Designing a minibinder against Squamosa promoter-binding protein 15

A glutamine sits among the oily side chains of this target's beta sheet, a polar spot on a surface rich in methionine, valine, leucine and isoleucine. The target is Squamosa promoter-binding protein 15 from Streptomyces adustus, possibly just one domain of it, and the binder is a 94-residue minibinder with three helices. Every structure and binding outcome here comes from computer prediction, and none is measured.

Target sequence: MSWVANVMISVDMADNASVKTLSEWLRTEAPRRTQPEARGVGFLNLLTSTETNQWGGWKNPECAVWAGVLNHADLDALKQRVFETPWREPNMVQLLVMDQEESFFRIWMIRGNELRQFAPLQPNEEDEGFFEDAGFYLNG

Starting binder: MRRLRDFTLEELIELYRRLERAKDELIAEIEDPEEREVYYRMFAIAKAVAKAAEETEDPARKAALKLFLRRLIRAFASIMAEARKELRRRRRRR

In silico complex, binder last:
Amino acid sequence: MSWVANVMISVDMADNASVKTLSEWLRTEAPRRTQPEARGVGFLNLLTSTETNQWGGWKNPECAVWAGVLNHADLDALKQRVFETPWREPNMVQLLVMDQEESFFRIWMIRGNELRQFAPLQPNEEDEGFFEDAGFYLNG
Amino acid sequence: MRRLRDFTLEELIELYRRLERAKDELIAEIEDPEEREVYYRMFAIAKAVAKAAEETEDPARKAALKLFLRRLIRAFASIMAEARKELRRRRRRR
């Protein structure tokens, strides 16, 4: 049975090379939880572009965003690798991880000497007025 | 009320655009500047996901990006609902 984690990371544009290195580590070296003969759990794709023609003349995005789907990833190893990466702009790093069994992203950001989790708000599935309480989705 | 899981990618992108237009107004009501930064950064991620989902021709990649966008929209809706409740609490307490 496949065990899947959905991952997104945003970084400063100057750190794209560091994410590329992280992505190669994910592809070739990252440990799998339960399969000792397998190495690599996936990779990250850059979602933002530096090609201004494709974006209709917009300025470059404020950050670079990478995303991927990881299979059998040891998520503690992923978090440790993100923390150990020598980011040029560590304050700009935001890691979002959604475990297959969860319905929301957990959020990790670098603050001082730690990779700190920020508690996400949990959707209240019992609240049928959920979007109406937000006040602007469907009714304006 | 429709469930987000039933929305097409086009509908999810339209919901994201509506959220993006309102983000500064609603996030500004969050008093903690660190918490505001968390949510502003999530909007930057959602912009990239929505754009990539529109541009890719690979159906499997498009489906994965649609899932990412749907989950981000759920998180944003929760954030906006909490911000509106806090505004109501402050006005009523004072």

The glutamine is target Q94. In the starting model, the binder's second helix runs past it and across the sheet. The third helix also lies on the sheet, then continues toward a short target helix bearing F130 and F131. Each mutant is made from the working design, meaning the best so far, and compared with it. Edits always refer to binder residues.

Mutant 1. R18→S, S78→F and R84→G are together predicted to be tolerated, with little change in binding. In the first helix, S18 meets target F136, where the arginine only grazed target Y137 and L138. In the third, F78 turns a glancing contact into a steady one with target P123 and F130, while G84 gives up target D133 and A134. Gains and losses may cancel, and the edits are not kept.

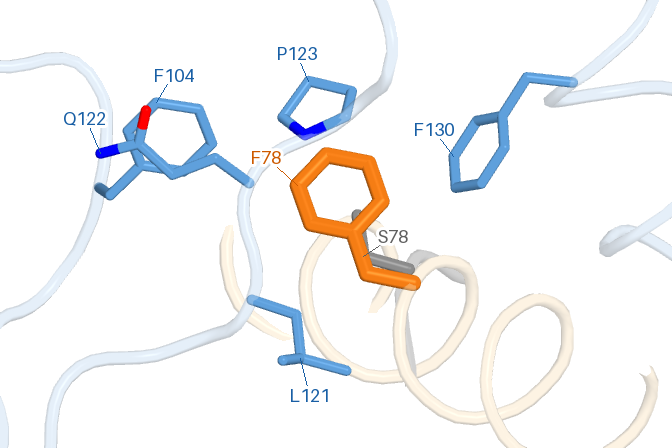
S78→F near target L121, Q122, P123 and F130, with the old side chain gray, the new one orange and target residues blue. Throughout, dashed lines are the polar contacts of just the one model drawn; the discussion ignores those that don't recur across predictions.

Mutant 2. K51→H, F68→K and L72→I are predicted to be severely damaging, and the complex has no reliable model. Before the edits, binder K51 rests against target W55, F68 covers target N6, M8, A67 and V69, and L72 meets target M8 and F105. Putting a charged lysine on that largely nonpolar stretch of sheet is a plausible cause, though the three edits cannot be separated.

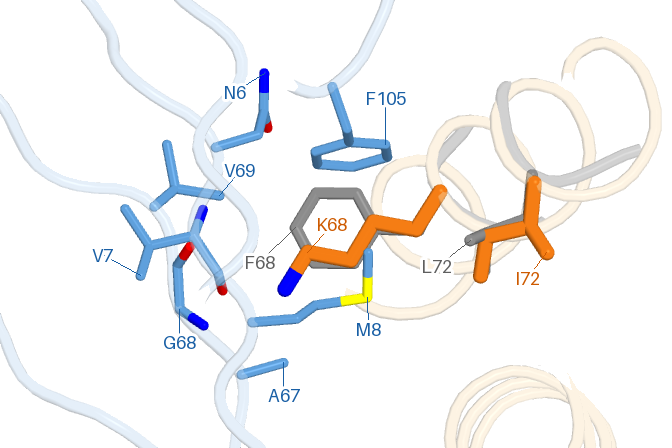
F68→K and L72→I, overlaid on the earlier design's pose, with target N6, M8, A67, V69 and F105.

Mutant 3. With A48→R, I79→L and R84→K, predicted binding is weaker. Binder A48, in the second helix, touches only target V65. The arginine also reaches target T48 and P61 and hydrogen-bonds to the backbone of target C63. Meanwhile, in the third helix, L79 loosens its hold on target L121, and K84 only brushes target D133. Those losses may outweigh the new contacts, or the arginine may carry a cost of its own.

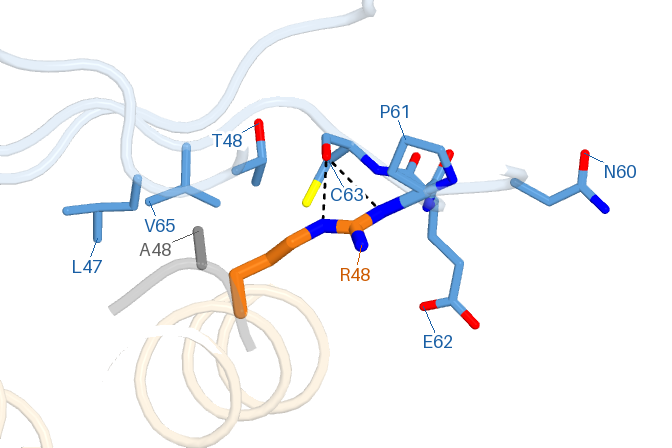
A48→R among target T48, P61, E62, C63 and V65.

Mutant 4. K51→E is predicted to strengthen binding. The second-helix lysine lies against target W55, whereas the glutamate has no lasting contact with the target, so the contacts do not explain the gain. Reversing the charge might suit the binder's own helix or its overall electrostatics. This mutant becomes the working design.

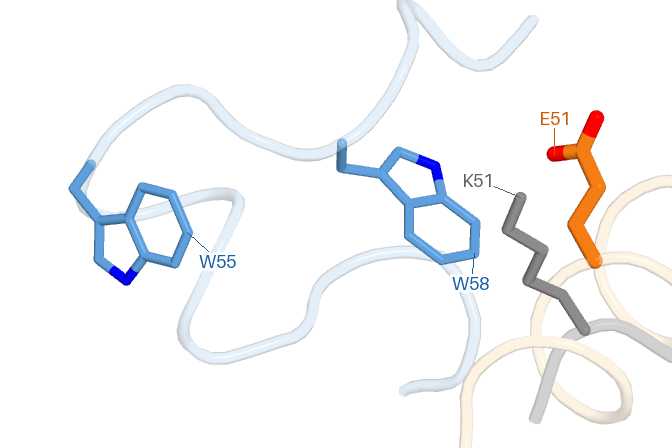
K51→E beside target W55 and W58.

Mutant 5. R2→F, R3→K and V38→F score far below the working design in the prediction. In the opening loop, position 2 has little contact either way, and K3 preserves the salt bridge to target E126. The larger change is in the second helix, where V38 nestles against target I107, M109 and F118 and its backbone hydrogen-bonds to target Q94. F38 loses both I107 and that bond, and nearby binder R41 loses its hydrogen bonds to target S10 and M92. The ring may be too bulky to let the helix sit close.

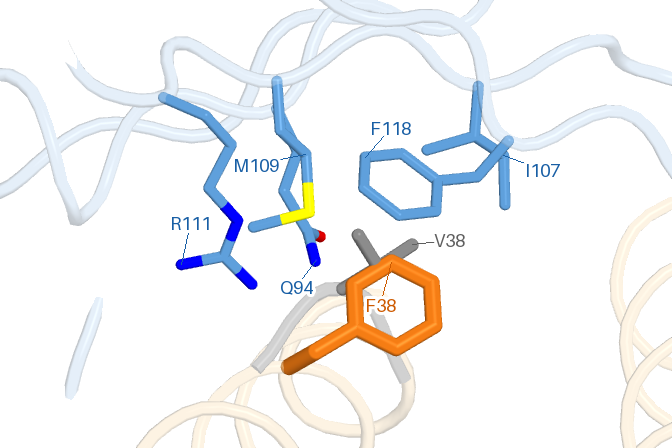
V38→F with target Q94, I107, M109 and F118.

Mutant 6. E34→D, E57→K and R71→D leave predicted binding about where it was. At the start of the second helix, the shorter D34 keeps the salt bridge to target R116 but loses the one to target R111. Position 57 stays clear of the target. In the third helix, D71 meets target M98 and F105 just as the arginine does, which suggests that a positive charge is unnecessary there. The working design is unchanged.

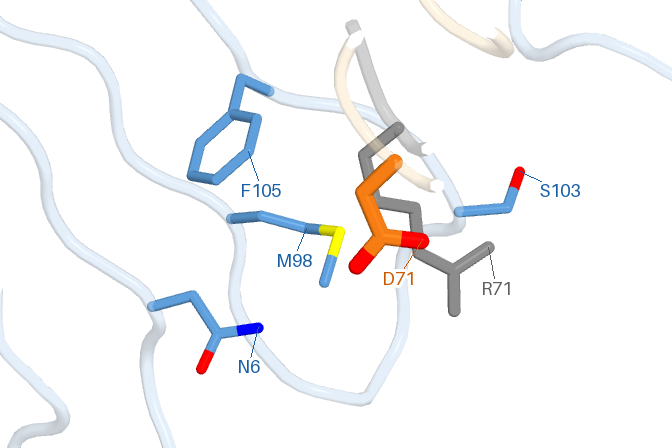
R71→D near target N6, M98, S103 and F105.

Mutant 7. E34→L, V38→P and I45→A are predicted to weaken binding drastically, leaving no trustworthy placement for the binder. All three lie on the binding face of the second helix. Leucine cannot pair with target R111 and R116, proline tends to kink a helix, and alanine is too short to replace the isoleucine's contacts with target M8, S10, V65 and L96. Any of these could contribute.

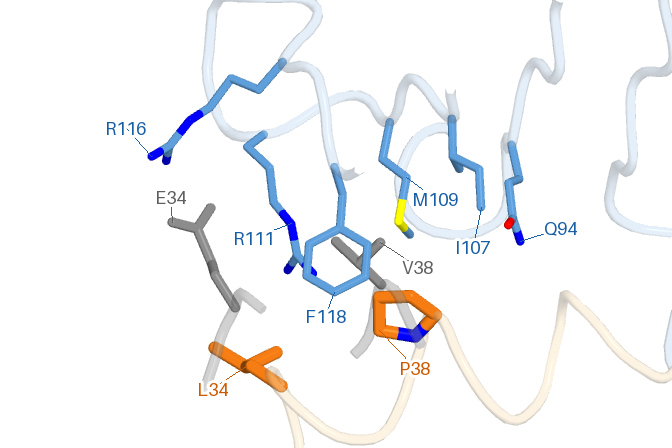
V38→P and E34→L with target Q94, I107, M109, R111, R116 and F118.

Mutant 8. M42→V is predicted to be neutral. The methionine, in the second helix, leans on target I107 and bonds to target Q94 through its backbone, while the valine only skims both. Elsewhere, binder E37 gains a salt bridge to target R111 and binder L72 meets target F105, which may compensate. M42 stays.

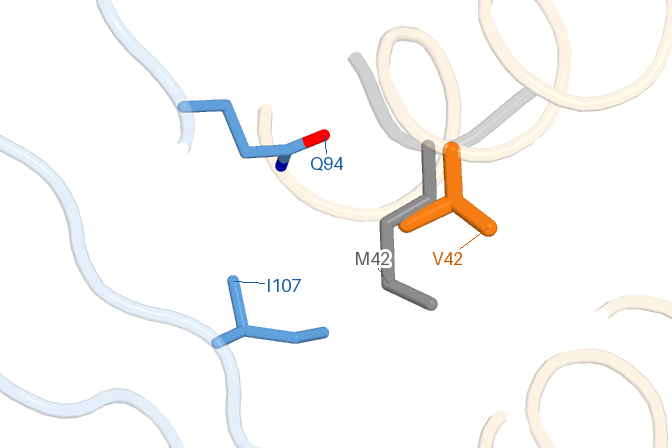
M42→V beside target Q94 and I107.

Mutant 9. R41→F, A48→H and F68→L are predicted to be highly damaging, and no dependable complex emerges. Binder R41 normally hydrogen-bonds to target S10 and the backbone of target M92, which a phenylalanine side chain cannot do. Leucine offers less surface than F68 spreads over target N6, M8 and A67, and histidine adds a polar ring beside target V65. The damage cannot be assigned to one edit.

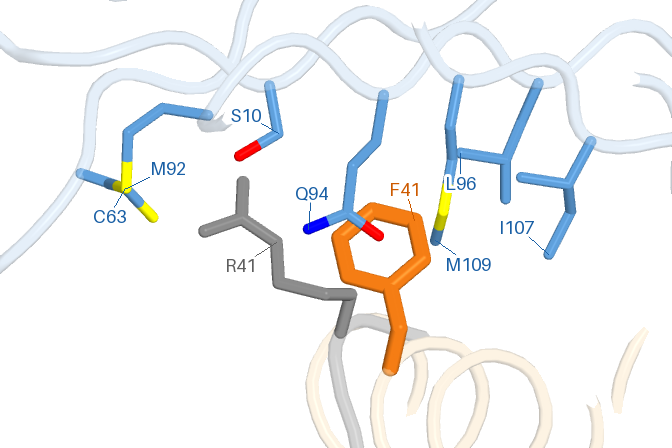
R41→F among target S10, M92, Q94 and L96.

Mutant 10. With A48→S, E51→M and E82→D, the modelled interface deteriorates sharply. S48 makes only faint contact around target V65, M51 restores contact with target W55, and D82, in the third helix, largely lets go of target L121. Farther off, binder V38 loses target Q94 and I107, and binder E34 loses target R116, suggesting that the second helix has shifted. Touching W55 again is evidently not enough to offset this.

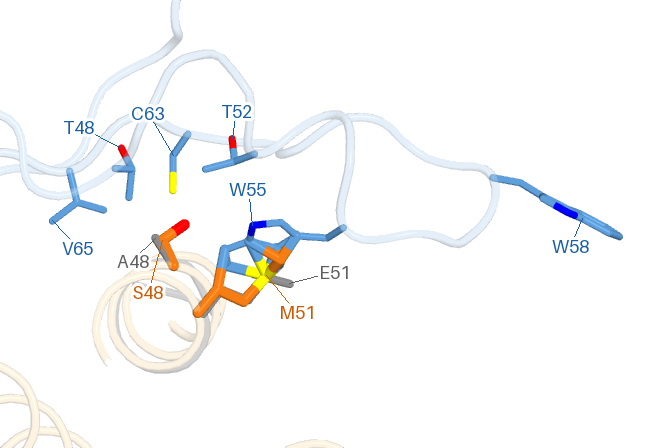
A48→S and E51→M near target T48, W55, C63 and V65.

Mutant 11. R5→K, R18→F and E51→D score level with the working design in the prediction. Loop residue 5 grazes target E125 before and after. F18 meets target F136, as serine did in mutant 1, again without an overall gain. D51 stays off the target like the glutamate, so either acid appears acceptable. None of the edits is retained.

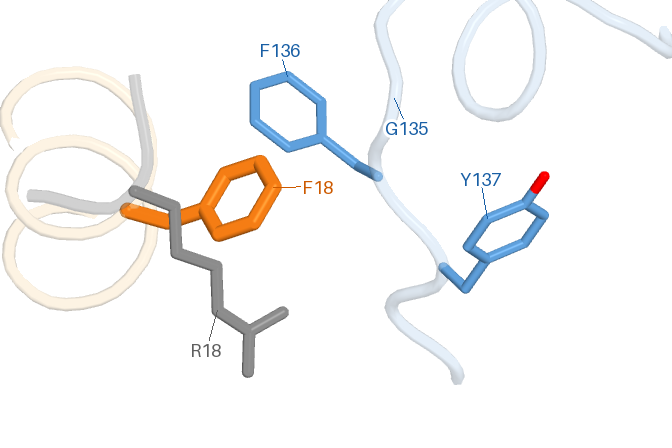
R18→F beside target G135, F136 and Y137.

Mutant 12. E11→Q, I45→V and A48→N are predicted to be tolerated, without a clear benefit. Position 11, in the first helix, has no steady partner. V45 loses target S10 but keeps target M8, V65 and L96, and N48 adds a hydrogen bond to target T48 while still meeting V65. Binder E34 loses its salt bridges, so these may be dispensable when other contacts appear. The working design stands.

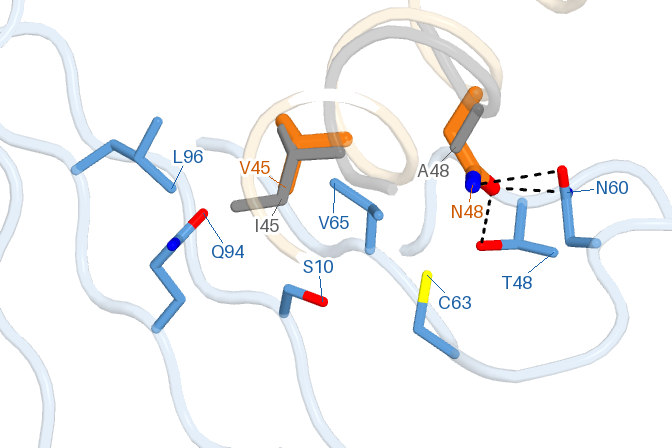
I45→V and A48→N with target S10, T48, V65 and L96.

Mutant 13. I45→V, A48→Y and R71→D are predicted to be advantageous. Where alanine reaches only target V65, Y48 also lies against target T48, P61 and C63 and hydrogen-bonds to the backbone of target E62. Tyrosine suits such a loop, offering a flat face for the proline and a hydroxyl for the backbone. V45 retains target M8 and V65, and D71 retains target M98 and F105. Since those two edits appeared earlier in neutral mutants, tyrosine is the likeliest contributor, although it is never tested alone. All three enter the working design.

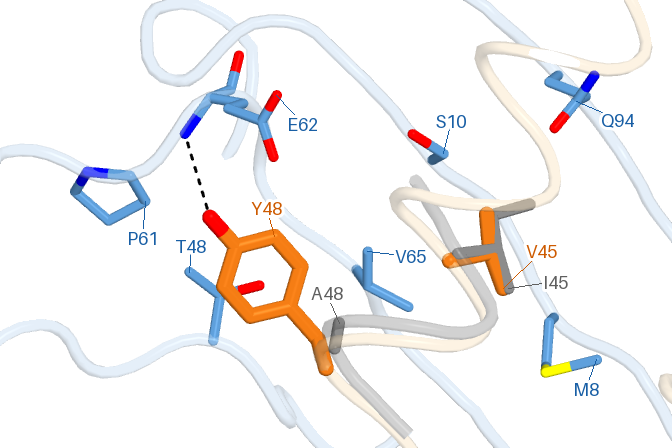
I45→V and A48→Y with target M8, T48, P61, E62 and V65.

Mutant 14. A52→R, E55→R and A60→G are predicted to weaken binding. Late in the second helix, R52 keeps the alanine's contact with target L47 and adds a hydrogen bond to its backbone. R55 just brushes target T52, G60 remains out of contact, and binder Y48 loses target C63. The contacts explain little here. Added positive charge near position 51, or a helix-loosening glycine in the third helix, could be responsible.

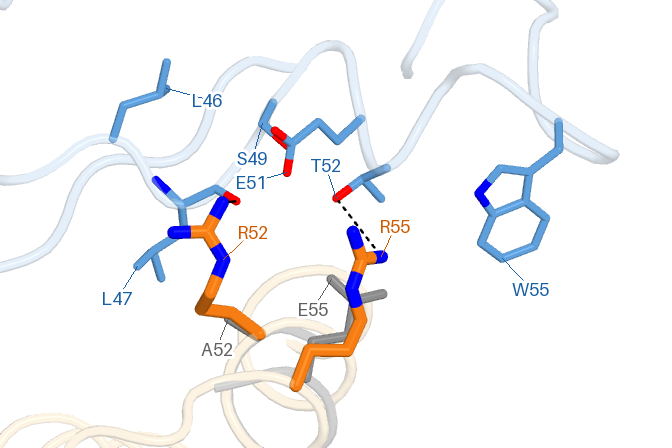
A52→R and E55→R near target L47, T52 and W55.

Mutant 15. With A77→F, M80→F and K85→R, the modelled interface improves. All three sit in the third helix. A77 already touches target F130, F131 and F136, and F77 brings a full ring to this aromatic cluster while adding target A134. R85 forms a salt bridge with target D133, which the lysine only approaches. F80 has less contact with target A134 than the methionine, so F77 and R85 seem the likelier sources of the gain. The binder's opening loop also gains contacts with target E125 and E126. All three edits are carried forward.

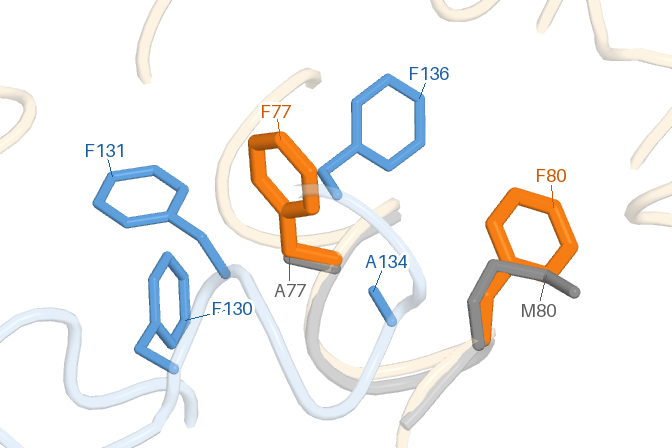
A77→F and M80→F with target F130, F131, A134 and F136.

Mutant 16. S78→Y makes no real difference to predicted binding. The serine meets target P123, and the tyrosine extends along the same loop to target P120 and Q122. At the same time, binder R3 and R5 lose contacts in the region of target E125 and E126. As in mutant 1, a ring here adds contact without a net benefit, and S78 stays.

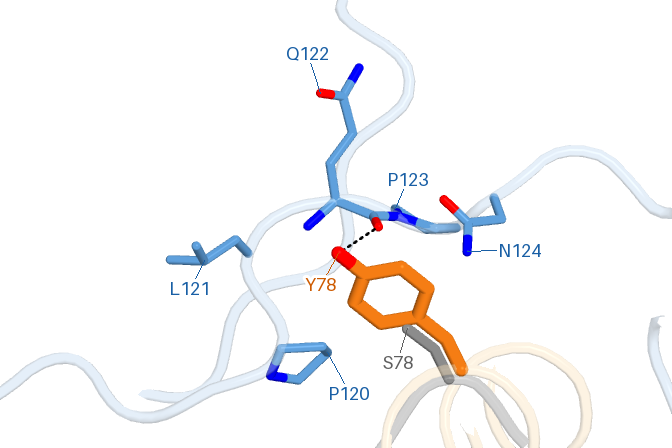
S78→Y along target P120, L121, Q122 and P123.

Mutant 17. M42→V, R74→F and E82→Q are predicted to be tolerated, scoring much like the working design. V42 gives up the methionine's contact with target F105. In the third helix, F74 keeps target P123 and trades a salt bridge to target E125 for nonpolar contact with target M98 and F130. Q82 gains a hydrogen bond to the backbone of target L121. The exchanges appear to balance, and the edits are left behind.

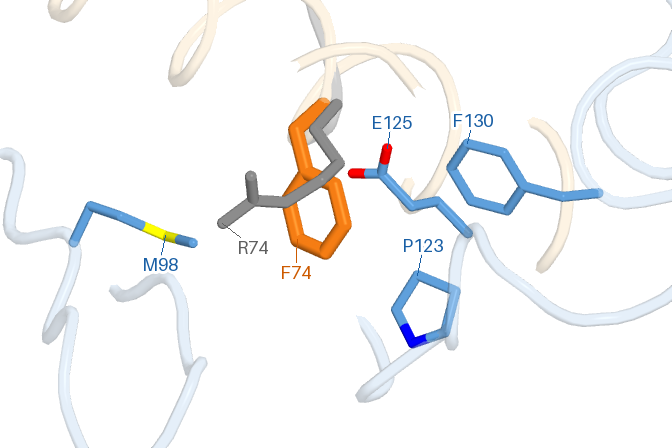
R74→F among target M98, P123, E125 and F130.

Mutant 18. With V38→R, L65→P and D71→N, predicted binding is far weaker, and the binder's position becomes uncertain. Arginine puts a long, charged chain where valine fits against target I107, M109 and F118. Proline is likely to disturb the third helix where L65 meets target L47. Asparagine looks milder, since it could in principle keep D71's hydrogen bond to target N6. The first two edits are the more plausible causes.

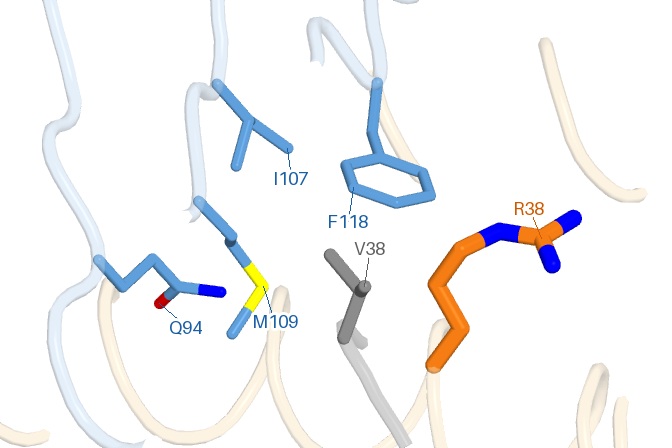
V38→R, overlaid on the earlier design's pose, with target Q94, I107, M109 and F118.

Mutant 19. R2→K leaves predicted binding essentially unchanged. Both side chains are positive, and both merely graze target F131 from the opening loop, so there is little to gain or lose. R2 is retained.

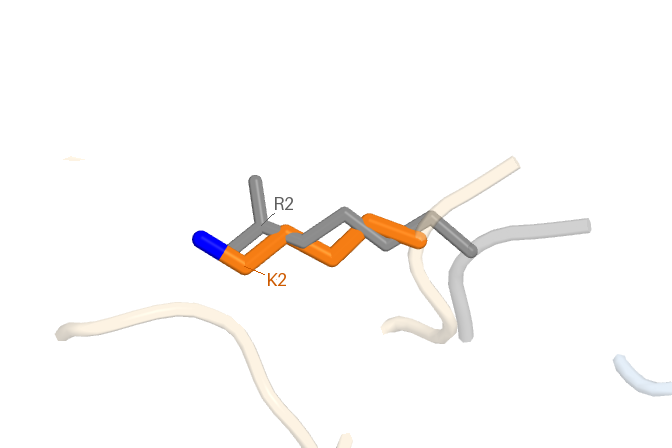
R2→K, with no target residue near enough to be drawn.

The best design overall is mutant 15, which carries I45→V, A48→Y, K51→E, R71→D, A77→F, M80→F and K85→R. It has a confidently modelled interface and is predicted to bind far better than the starting binder.

Final binder: MRRLRDFTLEELIELYRRLERAKDELIAEIEDPEEREVYYRMFAVAKYVAEAAEETEDPARKAALKLFLRDLIRAFFSIFAEARRELRRRRRRR

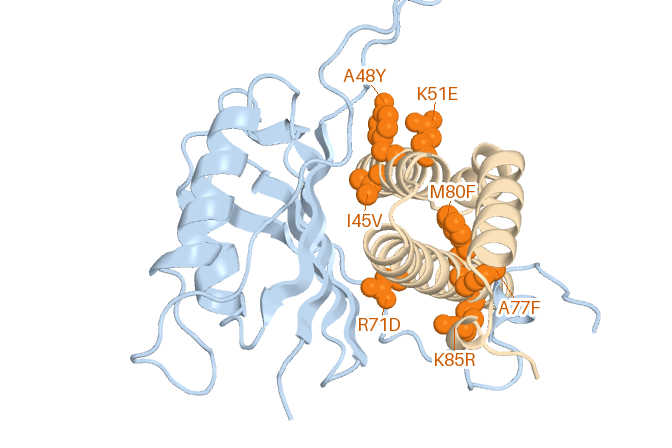
The whole final complex, with the target pale blue, the binder pale orange and side chains that differ from the start as orange spheres.

Against this target, the predictions favor close, nonpolar contact with the sheet. Binder position 38 is best left as a compact valine against target I107, M109 and F118, with its backbone bonded to target Q94. Position 45 accepts isoleucine or valine near target V65 and L96, and F68 and L72 cover target M8. Every mutant that changes position 38 or 68 fares much worse in the models, though always with other edits present.

Around that core, the predictions favor tyrosine at binder position 48 for the target's P61 to C63 loop, and phenylalanine at 77 for target F130, F131 and F136. Polar residues line the edges: binder R41 bonds to the target backbone near M92, binder R85 pairs with target D133, and an acid at binder position 34 faces target R111 and R116, though its salt bridges seem less essential. An acid is also preferred to lysine at binder position 51, despite making no steady contact. Binder positions 2, 18, 42, 74 and 78 appear more forgiving.

The models argue against bulk or charge at binder position 38, loss of the ring at 68, trimming 45 to alanine and prolines within the binding helices. Extra contacts at the rim, such as those from a ring at binder position 78, do not by themselves promise stronger predicted binding.